# An antibody interface with dihydroorotate dehydrogenase

The target is a gammaproteobacterial protein annotated as dihydroorotate dehydrogenase, possibly just one domain of it. The site spans two helical stretches and their neighbouring loops.

Target sequence: MELSVTTTMQIILCNCPDEQIAEQIARQLLSMQQAACINILPGVRSIYRWQGQIETSVEVAMLIKAPVAQFDAISQTICRLHPYTVPEIIAVPVTQGFLPYLHWVNEECLPNE

Starting antibody Fv: VH: QVQLQESGPGLVKPSETLSLTCTVSGFSLSIILWHWVRQAPGKGLEWLGVIFYNGDTNYNTPFTSRLTISVDTSKNQFSLKLSSVTAADTAVYYCARMNSKDGDHWGQGTLVTVSS VL: EIVLTQSPDFQSVTPKEKVTITCRASQSDDGILHWYQQKPDQSPKLLIKHTNKLNSGIPSRFSGSGSGTDFTLTINSLEAEDAATYYCQQITANHDTFGQGTKLEIK

Modelled complex:
């Protein structure tokens, strides 16, 4: 097994107000080789407390598949492009994965010469 | 109400370092991204760089060797230093918070003249 | 390096006219595009964010459109207070670029 810290994967969750914004961010993450794949899930109902009120909104979720080492770079890209002042950016570690897929994620996030 | 205010010397001699401070007031501090932009007299806007919430910076390519942006969270301030200035660095300098949910917030701008 | 080229550089306009300003990126990089207004001796003011989203407090006579490398700011019925310089801005993961500006004056 050649799984190391550099092959450890995470899924980063980030909600966007619409699909246009999610796609724009996703394309930048891929272009910068910060992530290998982004799933964009429309139709997310977000329910939360805001200024003492329970509010509901419709959002779009991104599931960002990336090496753990990319978290800060991904967060910076999202912060530059996302319309919220404090966007939701949280990560879940991937504790197991299909090895060829994990290798592919790491290979896609290596800089090209 | 969020307010940004540039401060610093209005006149800098060639070859010296231009130093400006942006003071942020009027809201609960969440220092995410803070920008410097300049505008030479009669010219367009030129982005200089940004400082991120973790202290990392990203500078416009022509300025990478001369520009330093820093933050002092205890004073709610961030700063610009541009070394080895020439007359070409004469401009109005703006600090800004961009791409915010409630819109952009810009300082009023401060003219810095580079002259003997 | 991405260059944003605006057209026209300058236009003399009369109130009630429809005005169109274009912004062309030298290559497609999937960047976010914003539009700013700057009046003399004032700071820039955000008009349109993310190509076509009107910023809060901006009159509905302003609109934006475009994709890829070609973007447009439209002022549907110009008012005298719209005399200003307009800039497009593109933001990517690691760079901001402004167009050279388009100055509108009242004829």
């Amino acid at each position: 097994m050649e799984l190391s810290v550099t092959t450890t994967m995470q899924i980063i969750l980030c909600n966007c107000p619409d699909e246009q914004i999610a796609e724009q961010i996703a394309r930048q993450l891929l272009s910068m080789q910060q992530a290998a794949c982004i799933n964009i899930l429309p139709g997310v109902r977000s329910i939360y407390r805001w200024q003492g009120q329970i509010e509901t909104s419709v959002e779009v979720a991104m599931l960002i598949k990336a090496p753990v080492a990319q978290f800060d770079a991904i967060s910076q890209t999202i912060c530059r492009l996302h319309p919220y002042t404090v966007p939701e950016i949280i990560a879940v570690p991937v504790t197991q994965g299909f090895l060829p897929y994990l290798h592919w994620v790491n290979e896609e996030c290596l800089p090209n010469e | 109400q969020v307010q940004l205010q540039e401060s610093g010397p209005g006149l800098v001699k060639p070859s010296e370092t231009l130093s400006l401070t942006c003071t942020v007031s009027g809201f609960s501090l969440s220092i995410i991204l803070w920008h410097w932009v300049r505008q030479a007299p009669g010219k367009g806007l030129e982005w200089l760089g940004v400082i991120f919430y973790n202290g990392d910076t990203n500078y416009n390519t022509p300025f990478t060797s001369r520009l330093t942006i820093s933050v002092d969270t205890s004073k709610n301030q961030f700063s610009l230093k541009l070394s080895s200035v020439t007359a070409a660095d004469t401009a109005v300098y703006y600090c800004a918070r961009m791409n915010s949910k409630d819109g952009d917030h810009w300082g009023q701008g401060t003219l810095v003249t580079v002259s003997s | 390096e991405i260059v944003l080229t605006q057209s026209p550089d300058f236009q003399s306009v009369t109130p009630k006219e429809k005005v169109t300003i274009t912004c062309r990126a030298s290559q497609s990089d999937d960047g976010i595009l914003h539009w700013y207004q700057q009046k003399p001796d004032q700071s820039p003011k955000l008009l349109i964010k993310h190509t076509n989203k009107l910023n809060s407090g901006i009159p509905s006579r302003f609109s934006g459109s475009g994709s890829g490398t070609d973007f447009t700011l439209t002022i549907n019925s110009l008012e005298a207070e719209d005399a200003a310089t307009y800039y497009c801005q593109q933001i990517t993961a690691n760079h901001d670029t402004f167009g050279q500006g388009t100055k509108l004056e009242i004829k």

Every binding verdict here rests on computed assessments of predicted structures, with nothing measured. Antibody residues are marked VH or VL and numbered sequentially along each chain; unmarked residues belong to the target. Each variant is built on and compared with the parent, the best design so far.

## Arg80 and the Asp18 edge

Does VH Arg97Ser/VL Asp96Arg damage binding? It does; predicted binding suffers badly. In the parent, VL Asp96 forms a salt bridge with Arg80, while VH Arg97 only grazes Thr85. The variant cannot be placed reliably on the target. Repulsion between VL Arg96 and Arg80 is a plausible cause, although the VH mutation may contribute.

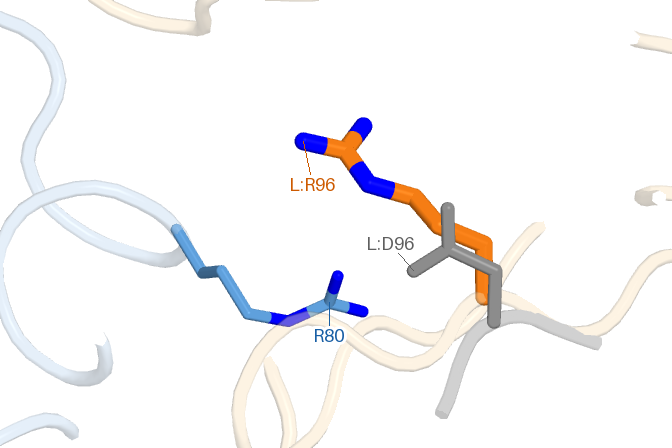
VL Asp96Arg is overlaid on the parent's pose beside Arg80, with the old side chain gray, the new one orange and the target blue. Dashes in these pictures mark polar contacts in a single prediction; the description keeps to bonds found in a majority of the models.

On a budget that covers only improvements, does VL Gly31Gln/Lys53Arg qualify? It doesn't; predicted binding goes down. VL Lys53 pairs with Asp18, hydrogen-bonds to Gln20 and rests against Ile21, while VL Gly31 skims Gln24 and Gln28. Arginine keeps the charge, so its shape or the added glutamine may be responsible, but the variant's pose is too uncertain to tell.

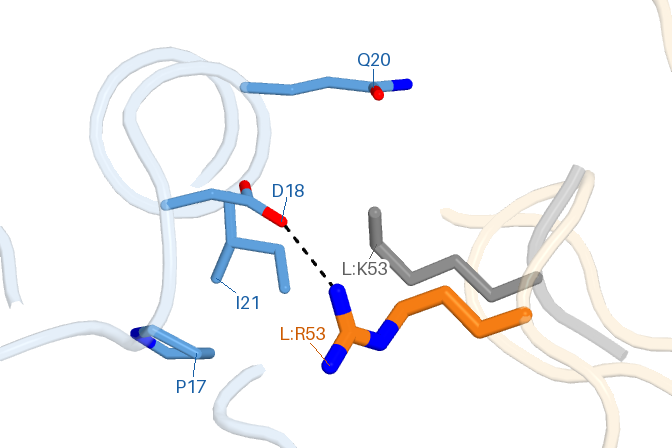
VL Lys53Arg is shown with Pro17, Asp18, Gln20 and Ile21.

## The helical faces

Would VH Tyr53Ser/VL Thr92Ser bind any differently from the parent? Yes, more weakly, by prediction. VL Ser92 keeps the backbone hydrogen bond to Arg80 but, lacking threonine's methyl group, no longer packs against Gln28. The faint contact between VH Tyr53 and Ser75 also disappears. Either loss could matter.

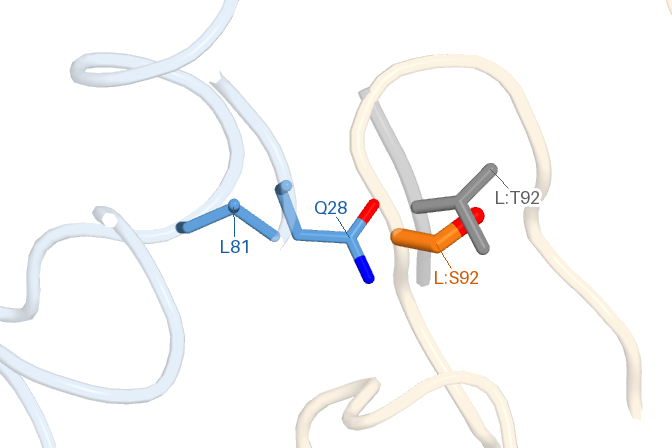
VL Thr92Ser is shown with Gln28 and Leu81.

In which direction does VH Ile32Leu/Phe52Ser push predicted binding? Downward. VH Leu32 still lies against Thr85, but serine cannot replace the VH Phe52 ring against Gln76 and Arg80, and it only brushes Gln76. VH Asp56 also loses its hydrogen bond to Gln76. The missing ring is the likelier cause, though it is not tested alone.

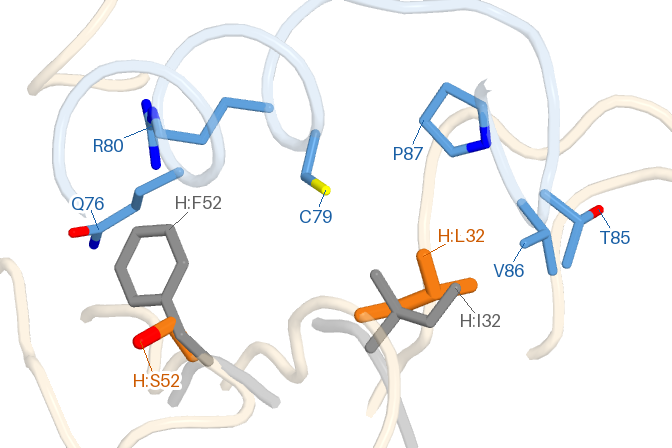
VH Ile32Leu/Phe52Ser is shown with target residues including Gln76, Arg80 and Thr85.

Does VH Ser30Val/VL Ala93Val harm binding? It does; modelled binding falls sharply. VL Ala93 nestles against Met32 and Thr77 while its backbone hydrogen-bonds to Gln28 and Arg80, whereas VH Ser30 has no consistent contact. Branched valine may crowd the alanine's niche, but the variant yields no dependable pose to confirm this.

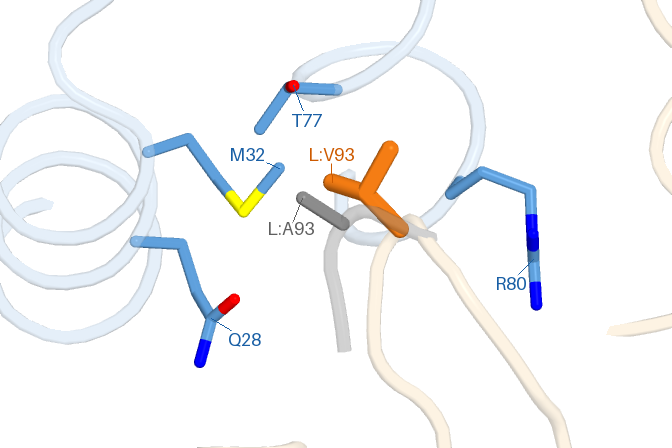
VL Ala93Val is shown with Gln28, Met32, Thr77 and Arg80.

If only improvements are worth making, does VL Thr51Gln qualify? It does; predicted binding goes up. Threonine scarcely reaches Gln20 and Gln24, whereas the longer glutamine hydrogen-bonds to Gln24. The VL Gly31 backbone also gains a bond to Gln24, while the VL His50 backbone loses its bond to Gln20. Better engagement of Gln24 probably outweighs that loss, and this variant becomes the parent.

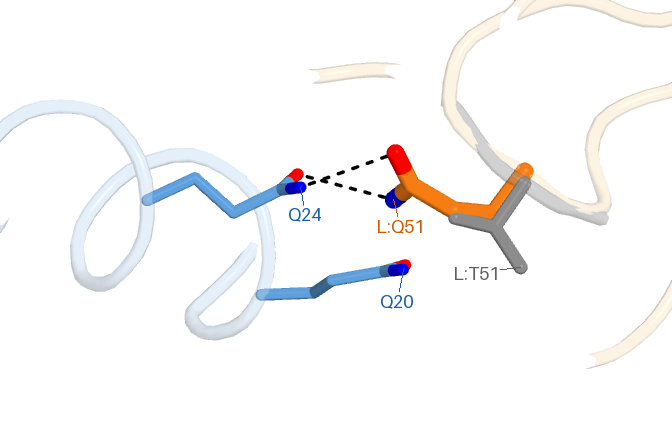
VL Thr51Gln is shown with Gln20 and Gln24.

## From Cys79 to Thr85

Would VH Lys101Ile/VL Ile91Tyr change binding? Yes, it is predicted to weaken it. VH Ile101 keeps the backbone-to-backbone bond with Pro83 and adds packing against Pro83 and Tyr84, while VL Tyr91 turns marginal contact with Arg80 and Leu81 into closer packing. However, VH Asn99 and VL His50 lose hydrogen bonds to the backbones of His82 and Leu81, respectively, and VL Lys53 leaves Ile21. The new packing seems to come at its neighbours' expense.

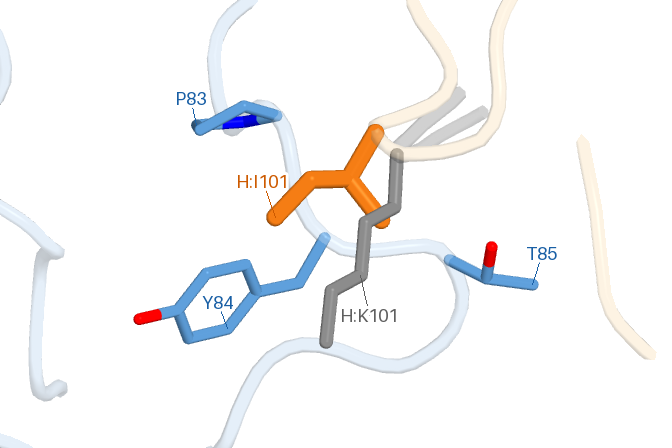
VH Lys101Ile is shown with Pro83, Tyr84 and Thr85.

Which way does VH Ile32Ala/Asn99Phe move predicted binding? Nowhere; it stays about level. VH Asn99 hydrogen-bonds to the backbones of Cys79, Arg80 and His82, and phenylalanine trades these bonds for packing against Leu81 and Pro83. The shorter VH Ala32 largely withdraws from Thr85. Gains and losses may cancel, and the parent is retained.

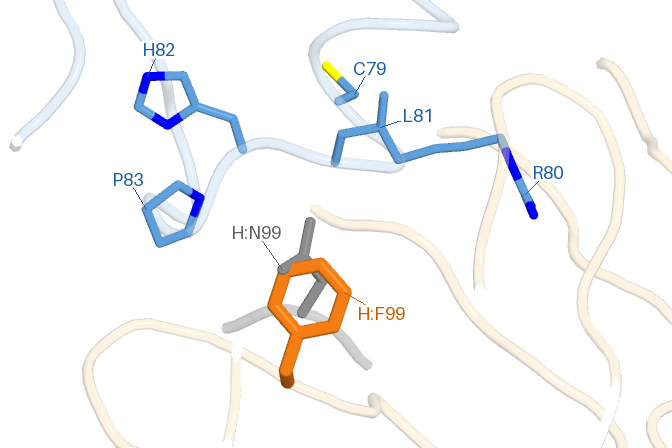
VH Asn99Phe is shown with the stretch from Cys79 to Pro83.

Does VH Ile32Thr/Ser100Lys earn a place in a budget reserved for gains? It does; computed binding rises. VH Ser100 only skims Pro83 and Thr85, but lysine lies along Thr85 and hydrogen-bonds to the backbones of Cys79 and His82. Its amino group plausibly suits the carbonyls exposed where the helix ends. VH Thr32 maintains contact with Thr85 and may share the credit.

Elsewhere, VH Tyr53 meets Cys79 and VL His50 regains its backbone bond to Gln20, while the bonds from VH Asn99 to His82 and VL Gly31 to Gln24 lapse. Both mutations carry forward.

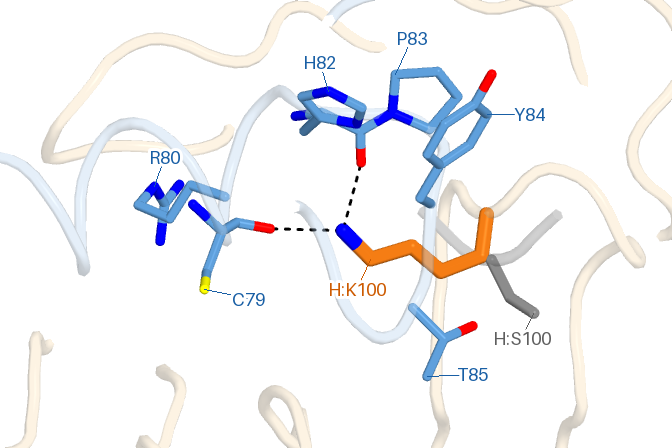
VH Ser100Lys is shown with target residues including Cys79, His82, Pro83 and Thr85.

## The surface facing CDR-L3

Does VL Asn94Asp damage binding? It doesn't; predicted binding is stable. Asparagine and aspartate are similar in size, and both rest against Met32. The added charge appears to make little difference here, and the parent keeps its asparagine.

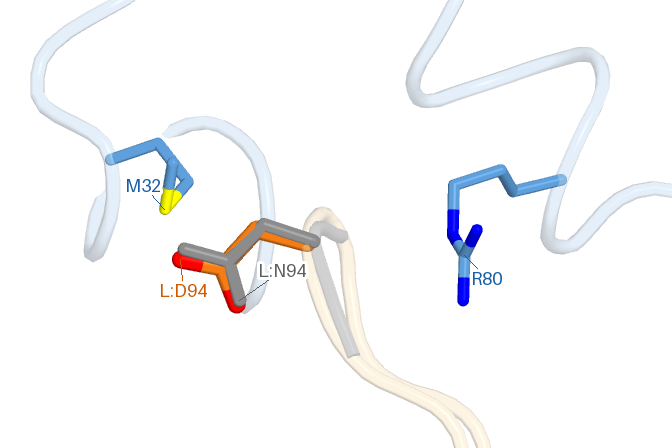
VL Asn94Asp is shown with Met32 and Arg80.

Would VH Thr32Ile/VL Ile91Tyr bind differently from the parent? Yes, far more weakly in the prediction. VH position 32 stays against Thr85, but VL position 91 shifts its packing from Leu81 to Arg80. Contacts vanish between VH Tyr53 and Cys79, VL Ile32 and Gln24, and VL His50 and Gln20.

New packing of VH Ile31 against Val86 apparently cannot compensate, nor can bonds from VH Asn99 and VH Lys100 to the backbones of Arg80 and Tyr84, respectively. Both variants carrying VL Tyr91 fare worse, suggesting that the ring is too bulky, though neither isolates it.

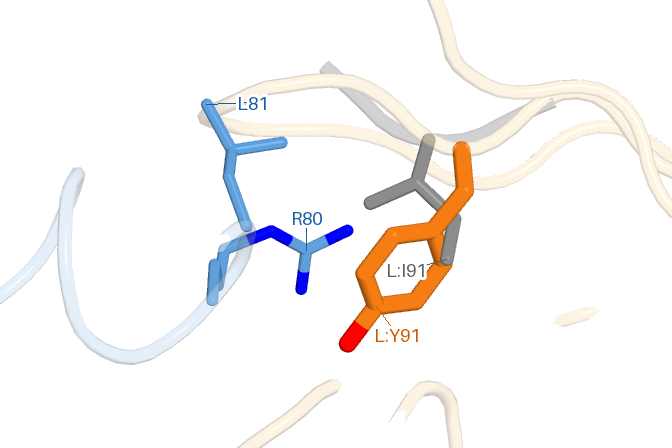
VL Ile91Tyr is shown with Arg80 and Leu81.

In which direction does VH Asp102Ser/VL Asp96Ser push modelled binding? Steeply downward. In this parent, VH Asp102 and VL Asp96 make only glancing contact with Thr85 and Arg80, respectively, yet the variant has no reliable pose. Those contacts do not explain so large a drop. The aspartates may support loop shape or charge balance.

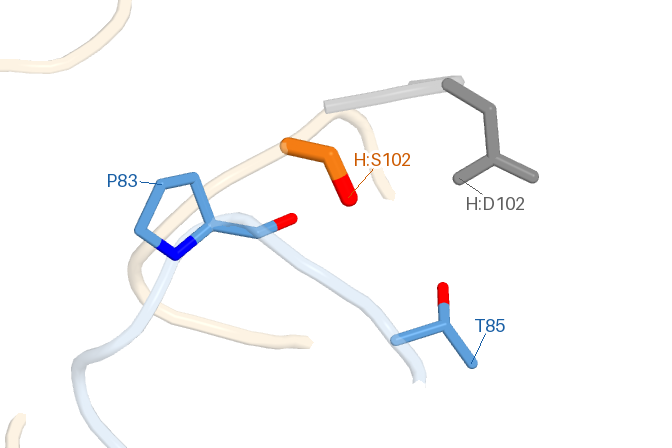
VH Asp102Ser is overlaid on the parent's pose beside Pro83 and Thr85.

## Around Ile21 and Gln28

With room only for improvements, does VL His50Phe/Ile91Val qualify? It does; predicted binding increases. VL Phe50 keeps histidine's packing against Ile21 and Pro83 and the backbone bond to Gln20, but gives up the hydrogen bond to the Leu81 backbone. The smaller VL Val91 still meets Leu81. A nonpolar ring may suit this greasy patch better, although the contacts do not establish which mutation helps. Both enter the parent.

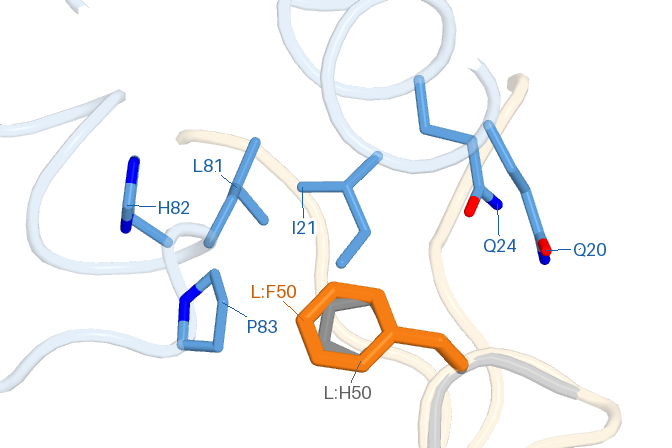
VL His50Phe is shown with target residues including Gln20, Ile21, Leu81 and Pro83.

Does VH Asn54Pro/VL Asp29Glu impair binding? It does; computed binding suffers. VL Glu29 preserves the backbone bond to Gln28, while VH Pro54 loses asparagine's slight contact with Gln76. VH Arg97 and VH Asp102 gain hydrogen bonds to Thr85, but VH Thr32 comes off Thr85 and VH Tyr53 off Cys79. Proline's restricted backbone may reshape CDR-H2.

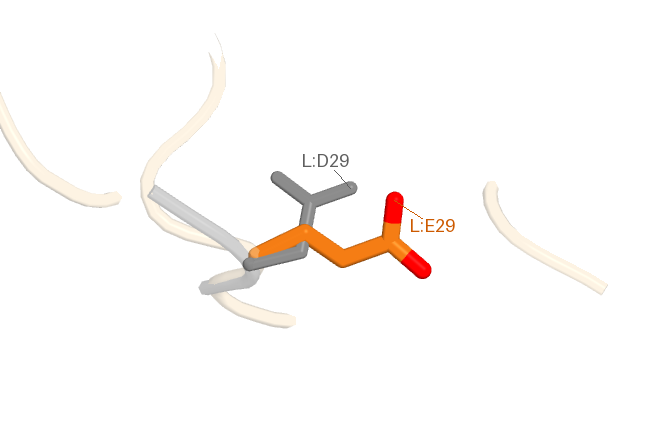
VL Asp29Glu is shown with no target residue near enough to draw.

Would VH Leu33Glu/VL Ala93Thr alter binding? Yes, it is expected to be far weaker. Glutamate loses most of leucine's packing against Cys79 and Arg80. VL Thr93 keeps alanine's contacts and adds hydrogen bonds to Gln28 and Thr77, but VL Asn94 leaves Met32. Lost hydrophobic contact, crowding by branched threonine, or both may outweigh the added bonds.

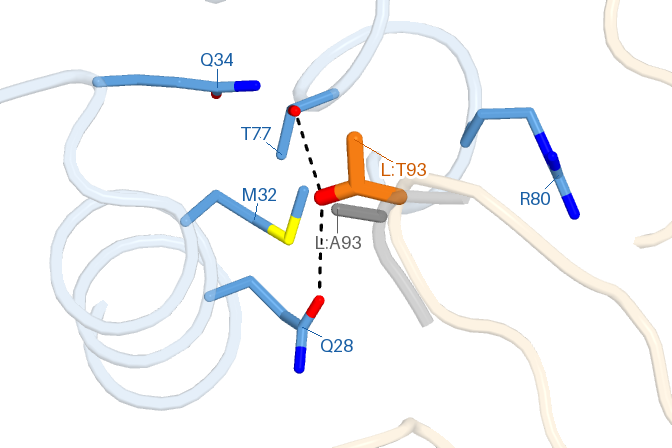
VL Ala93Thr is shown with Gln28, Met32, Gln34, Thr77 and Arg80.

## The whole interface

The best design combines VH Ile32Thr/Ser100Lys with VL His50Phe/Thr51Gln/Ile91Val. Its interface is modelled with confidence, and its predicted binding is far better than that of the starting antibody.

Final sequence: VH: QVQLQESGPGLVKPSETLSLTCTVSGFSLSITLWHWVRQAPGKGLEWLGVIFYNGDTNYNTPFTSRLTISVDTSKNQFSLKLSSVTAADTAVYYCARMNKKDGDHWGQGTLVTVSS VL: EIVLTQSPDFQSVTPKEKVTITCRASQSDDGILHWYQQKPDQSPKLLIKFQNKLNSGIPSRFSGSGSGTDFTLTINSLEAEDAATYYCQQVTANHDTFGQGTKLEIK

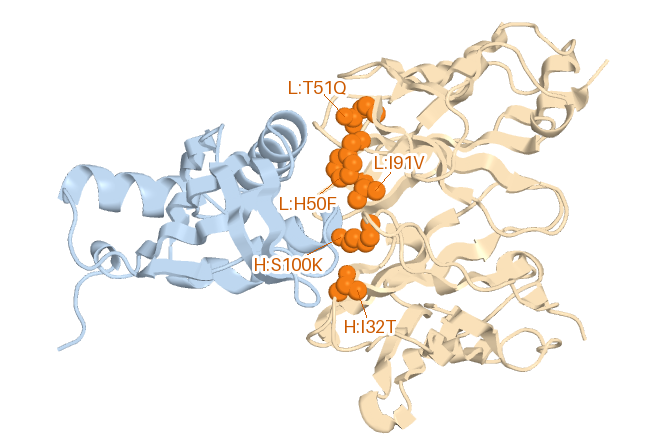
The final complex shows the target in pale blue, the antibody in pale orange and the side chains that differ from the start as orange spheres.

Around Arg80, the predictions favor an acidic partner at VL Asp96, backbone hydrogen bonds from CDR-L3, and nearby hydrophobic packing from VH Leu33, VH Phe52 and VH Tyr53. Where that helix ends, they favor a long hydrogen-bond donor, VH Lys100, accompanied by VH Thr32 against Thr85 and the VH Lys101 backbone against Pro83.

Along the other helix, they favor a polar side chain that reaches Gln24, as VL Gln51 does in the only gain traced to a single mutation. VL Lys53 supplies a positive charge for Asp18, and the nonpolar pair VL Phe50 and VL Val91 covers Ile21, Pro83 and Leu81.

The predictions argue against branched replacements for VL Ala93, tyrosine at VL position 91, and removing the aspartates at VL 96 and VH 102. They also disfavor polar replacements for VH Leu33 and VH Phe52, and proline at VH position 54. These cautions all come from paired mutations, so each identifies only a likely cause.